Q: The target is a protein from Pseudomonadota that contains an (S)-ureidoglycine aminohydrolase cupin domain. Its sequence is: MTTWLEHVSEDGKLLTGFWEATPGTYRVTYNADEMVHIFEGKATLKADNGDPVTYIAGDSFLVKAGFKGTWMTQQTVRKIFAIRVPQDATSPFGE

The starting design is a 64-residue minibinder: MKIYSLTVIFKGKLSKKQLRIIINYYKNVLGDEDDPYITVDYSWYVDKDGIVRIIFVVTEEDKQ

Predicted complex (target, then binder):
Amino acid sequence: MTTWLEHVSEDGKLLTGFWEATPGTYRVTYNADEMVHIFEGKATLKADNGDPVTYIAGDSFLVKAGFKGTWMTQQTVRKIFAIRVPQDATSPFGE
Amino acid sequence: MKIYSLTVIFKGKLSKKQLRIIINYYKNVLGDEDDPYITVDYSWYVDKDGIVRIIFVVTEEDKQ
């Protein structure tokens, strides 16, 4: 998997860019809202406590903070994203 | 056992704070601090062209 960050805000709280993944399945934990638009491919997201949802090229969606589950790339995915990173318990700011 | 990686690339300079935020964000996305079956290791460097590369290696162990 590869992420190309195009923008990193001065405070580090806004991340935007591109992501590519070949087929595979892995666990993910989202602690921030991530806005996604898929250019290419097919992926299925399944929350541990929810039903699987499949997204394809042309789809836009939000992964809400608190999502914990599985990302399955079925066909090589290329996406753009925007993430607002929280600074609370997960931030090592200054300390 | 499953092993996979994420490479995060940025063309530009990052402050220490920006770098720490990025590393912690992706480490938390890829891992679960309460799951003993998932290990996330990382390293980072600036290459000869000034590109920041952060490499996360994830190991998912079988339950058995």

Where does it sit on the target?

A: The binder's first strand pairs with the target's N-terminal strand. Its helix lies against a hydrophobic patch that includes target L5, V8, L15, I83 and V85, and the following loop approaches target T29 and K68. All structures and outcomes here are computed rather than measured, so real binding may differ.

Q: The starting design is our first reference. What does F10M do in the binder's first strand, where F10 rests on target L5 and V8?

A: Predicted binding is about the same, so the reference stays. M10 touches both residues too, suggesting that a long, flexible hydrophobic chain can replace the ring.

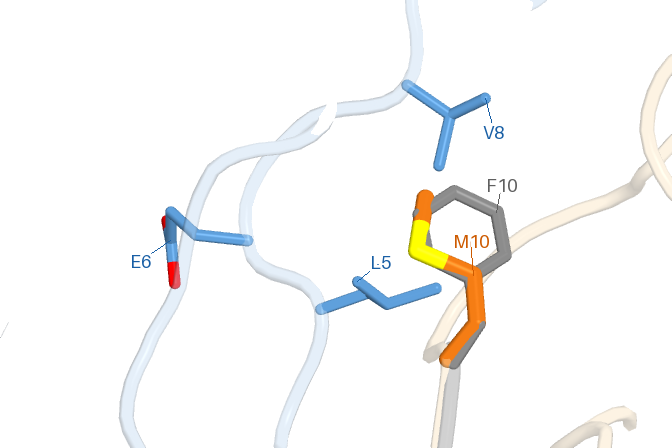
F10M beside target L5, E6 and V8, with the old side chain gray, the new one orange and target residues blue. Only one of the repeated predictions is pictured each time, with dashes for its possible hydrogen bonds; the text goes by what most predictions agree on, which may be fewer bonds.

Q: What about L30I, in a loop where leucine grazes target M1 and R27?

A: The complex is expected to be about as stable, and the change is not kept. I30 only brushes target R27, so this position seems peripheral.

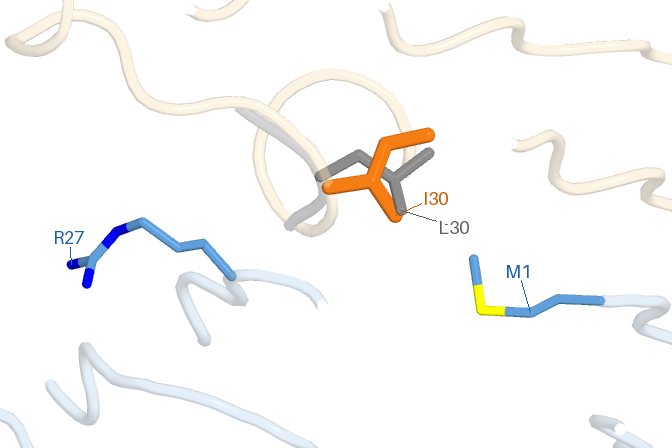
L30I near target M1 and R27.

Q: Binder S5 pairs its backbone with target M1. How does S5I fare?

A: It makes little predicted difference and is set aside. I5 forms the same hydrogen bond, which does not involve the side chain.

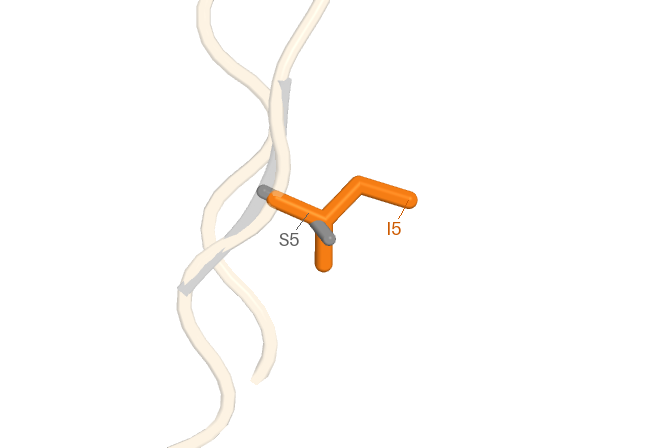
S5I, with no target residue close enough to show.

Q: In the helix, binder Y26 lightly touches target T3, L5, L15, F81 and I83. What happens with Y26K?

A: This variant is expected to be a weaker binder, so Y26 stays. K26 grazes only target T3, and binder G31 loses its hydrogen bond to target T29. The ring probably covers a largely hydrophobic surface that suits a charge poorly.

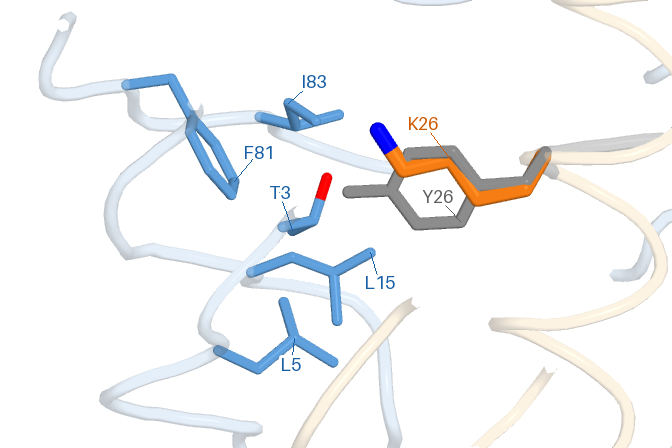
Y26K with target T3, L5, L15, F81 and I83.

Q: And K17Y, at a helix position with no lasting target contact?

A: Predicted stability hardly moves, and the reference stands. Y17 meets target D11 and binder R20 meets target F93, but these added contacts bring no evident benefit.

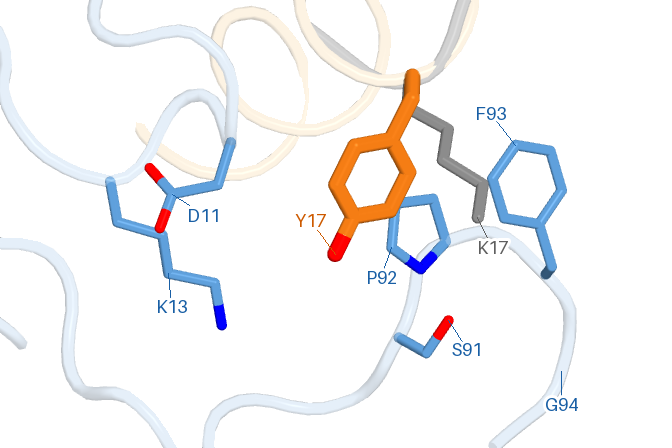
K17Y near target D11, K13 and F93.

Q: What about L6D with I51T? Binder L6 lies against target M1 and T2, while I51, in the third strand, has no regular contact.

A: The pair is predicted to stabilize the complex and becomes the reference. D6 still touches target M1 and hydrogen bonds to both the backbone and side chain of target T3. Those bonds plausibly secure the strand pairing, though neither change is tested alone.

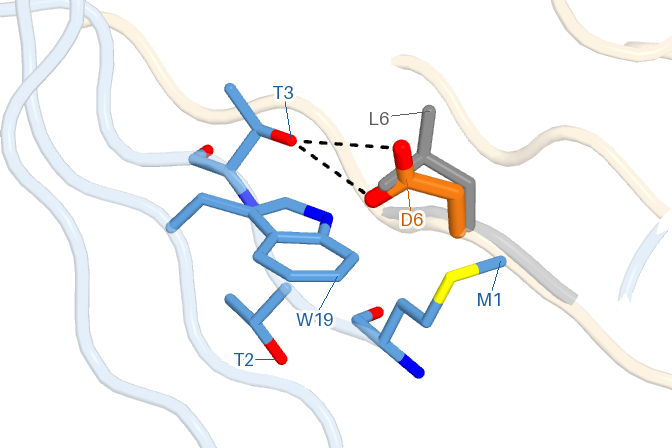
L6D with target M1, T2, T3 and W19.

Q: Suppose D6I replaces that aspartate, together with Y25H in the helix, where tyrosine contacts target A32 and I83?

A: A much weaker binder is expected, and both changes are dropped. I6 retains target M1 but loses the bonds to T3, while H25 retains target I83 but not A32. Either loss could matter, and a new contact between binder V29 and target V28 does not compensate.

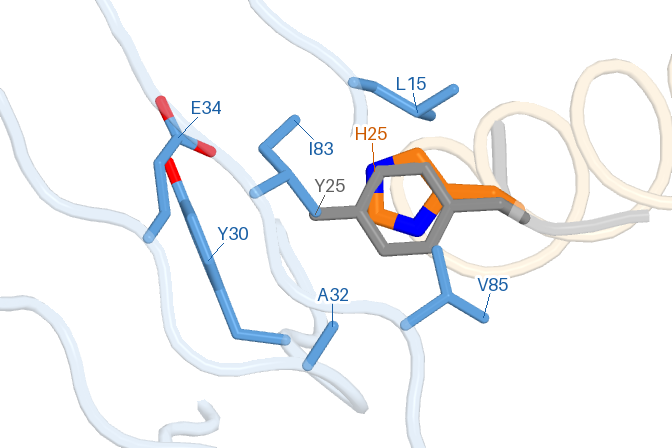
Y25H among target Y30, A32, E34, I83 and V85.

Q: Binder W44, in the second strand, makes no consistent target contact. What does W44Y do?

A: Modelled binding is essentially unchanged, so W44 remains. Tyrosine also stays off the interface, which probably explains the result.

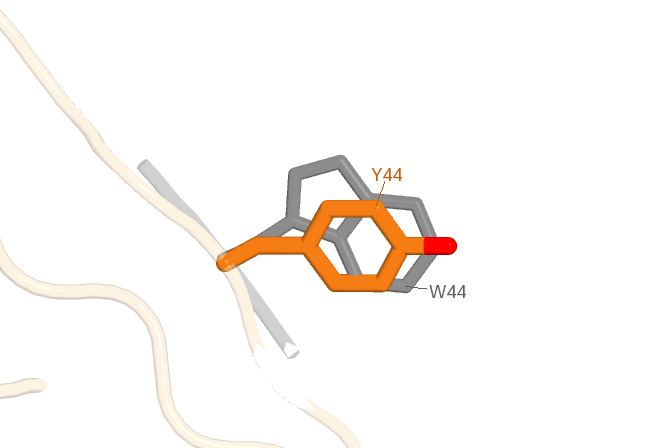
W44Y, with no target residue near enough to draw.

Q: At the helix's end, binder V29 shares a backbone hydrogen bond with target T29. What about V29H?

A: This variant is expected to be a stronger binder and is the new reference. H29 keeps that bond, adds another to the backbone of target T29, and nestles against target V28 and Y30. Nearby, the backbones of binder N28 and G31 bond to target N31 and R27 respectively, and binder D32 meets target R27. A ring that can both pack and hydrogen bond may settle this whole segment.

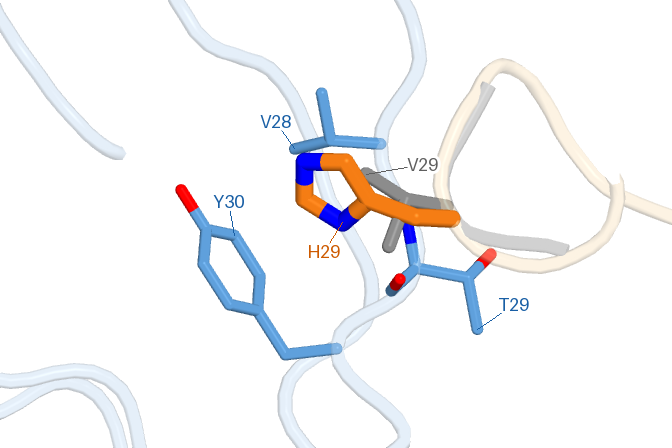
V29H beside target V28, T29 and Y30.

Q: How does F10L compare, given the phenylalanine's contacts with target L5 and V8?

A: It is predicted to destabilize the complex and is discarded. L10 reaches only target L5, and binder L14 also loses target V8. The new backbone bonds from binder N28 and G31 disappear too. Leucine may lack the reach of phenylalanine or methionine.

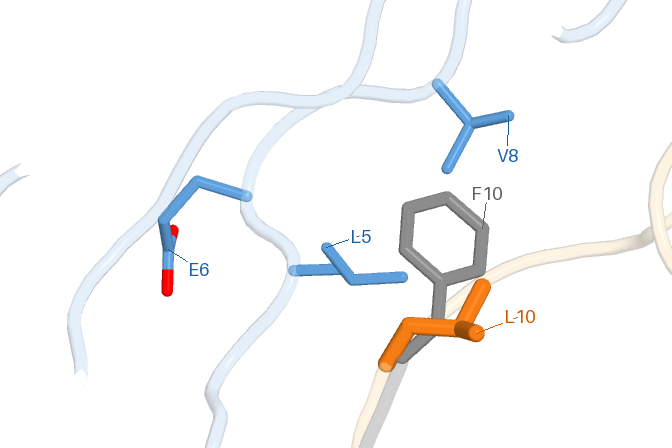
F10L beside target L5, E6 and V8.

Q: And F10W at that same position, combined with G31W in the loop, where glycine's backbone bonds to target R27 and T29?

A: Together they are predicted to destabilize the complex greatly, so neither is kept. W10 spans target L5 through V8, but W31 loses both bonds and only skims the target. Binder L14, Q18 and H29 also lose contacts, although I9 and L30 gain some. The loop may need glycine's flexibility, or either large ring may displace its neighbours.

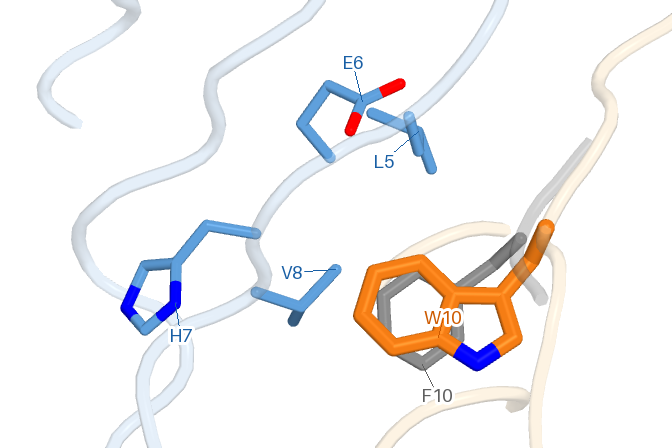
F10W with target L5, E6, H7 and V8.

Q: Binder T7 pairs through its backbone with target M1 and T3. What comes of T7Q?

A: Expected binding is similar, and T7 stays. Q7 preserves the pairing, which likely matters more than the side chain here. Binder D6 gains a bond to the backbone of target T2 without clear effect.

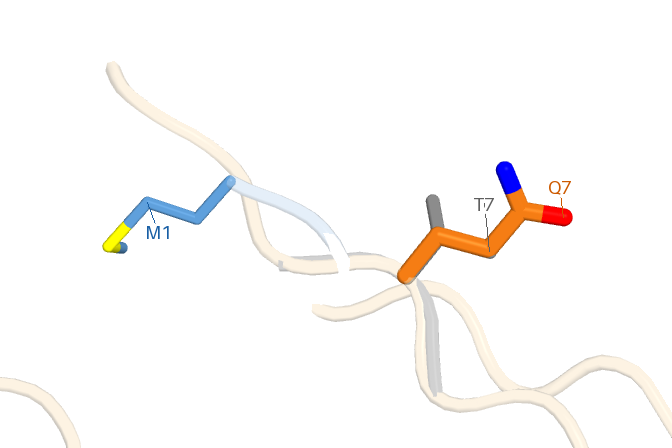
T7Q near target M1.

Q: What about D6G with D34N? Binder D6 contacts target M1 and T3, and loop residue D34 forms a salt bridge with target K68.

A: The prediction is a weaker binder, so the reference holds. G6 loses the bonds to target T3, N34 merely brushes target K68, and binder E60 loses its bond to target R27. These polar losses probably outweigh new packing by binder I9 and L30, but the two changes cannot be separated.

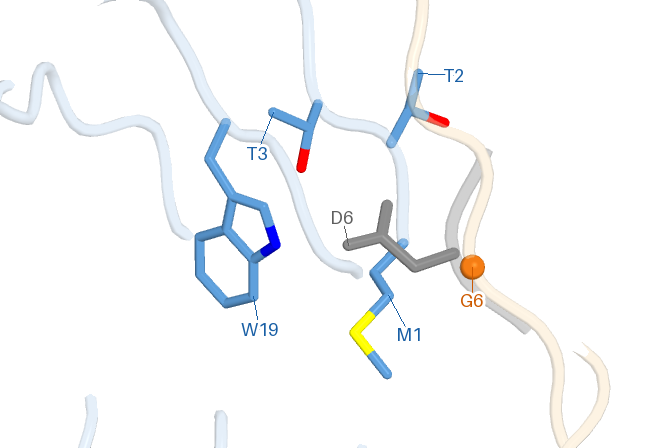
D6G with target M1, T2, T3 and W19.

Q: How about F10T with E60Q? Binder F10 covers target L5 and V8, and E60, in the third strand, bonds to the backbone of target R27.

A: This pair is predicted to destabilize the complex and is left behind. T10 and Q60 make only faint contact with target L5 and R27 respectively, and binder N28, G31 and D32 lose contacts. Binder K11 gains a backbone bond to target L5 and a salt bridge to target E6, apparently not enough. Threonine may be too small, though E60Q could also contribute.

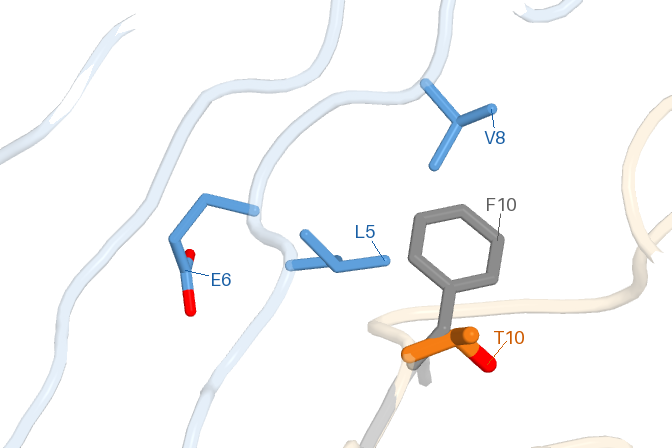
F10T beside target L5, E6 and V8.

Q: Binder Y25 now lies against target A32, I83 and V85. What does Y25R do?

A: Predicted stability is comparable, so tyrosine remains. R25 keeps target I83 and forms a salt bridge with target E34, perhaps offsetting the reduced packing and the loss of binder N28's bond to target N31.

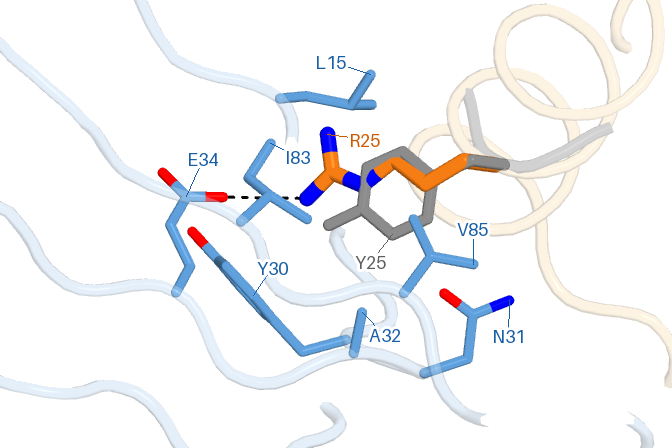
Y25R among target A32, E34, I83 and V85.

Q: And R20L with N28Q, both in the helix? R20 has no persistent contact, while N28's backbone bonds to target N31.

A: The variant is expected to bind about as well and is not adopted. L20 stays clear of the target, and Q28 hydrogen bonds to target N31. Binder G31 and D32 lose contacts with target R27, so the contacts alone don't explain the even result.

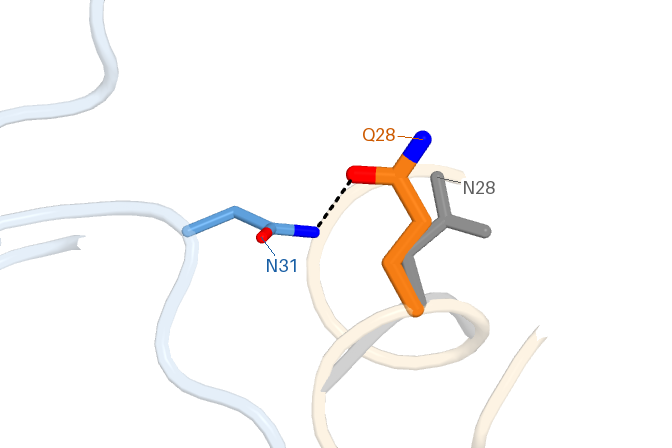
N28Q beside target N31.

Q: What if that asparagine changes through N28R, alongside Q18M? In the helix, Q18 touches target V8 and bonds to the backbone of target S9.

A: A weaker binder is expected, and neither change is kept. M18 touches target V8 and E10 but loses the hydrogen bond, while R28 both packs against and bonds to target N31. Binder L14, G31 and D32 also lose contacts. The missing bond to target S9 or a disturbed loop could be responsible.

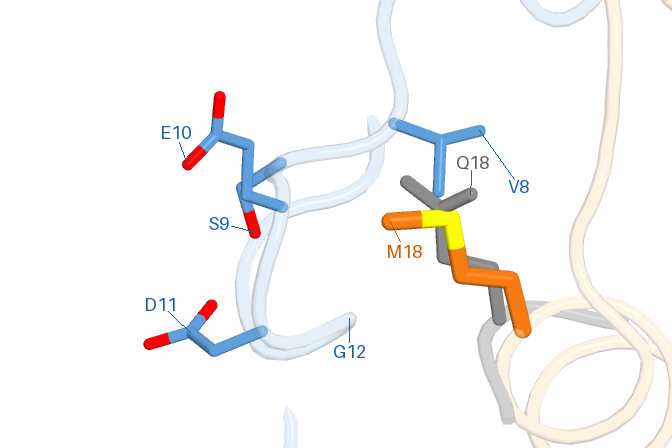
Q18M near target V8, S9 and E10.

Q: Which design comes out best overall?

A: The one carrying L6D, V29H and I51T. It is expected to be a much stronger binder than the start, and its interface is predicted with confidence: MKIYSDTVIFKGKLSKKQLRIIINYYKNHLGDEDDPYITVDYSWYVDKDGTVRIIFVVTEEDKQ

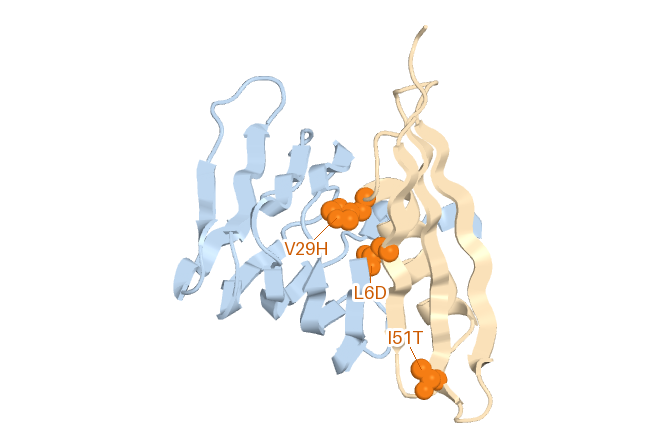
The final complex, with the target pale blue, the binder pale orange and side chains that differ from the start as orange spheres.

Q: What does this target want from a binder?

A: The predictions favor backbone pairing with the target's N-terminal strand through binder positions 5, 7 and 9, with some freedom of side chain at 5 and 7. Aspartate at 6 adds hydrogen bonds to target T3, although its support comes only from paired changes. Position 10 appears to need a hydrophobic side chain that reaches target L5 and V8, such as phenylalanine or methionine.

Along the binder's helix, the favored design covers the hydrophobic patch with I21, I22, Y25 and Y26, with arginine tolerated at 25. Histidine at 29, against target V28 to Y30, gives the clearest predicted gain from a single change. Paired changes also suggest keeping binder Q18, G31, D34 and E60 for their polar contacts. The predictions disfavor shorter side chains at 10, lysine at 26, and tryptophans at 10 and 31 together.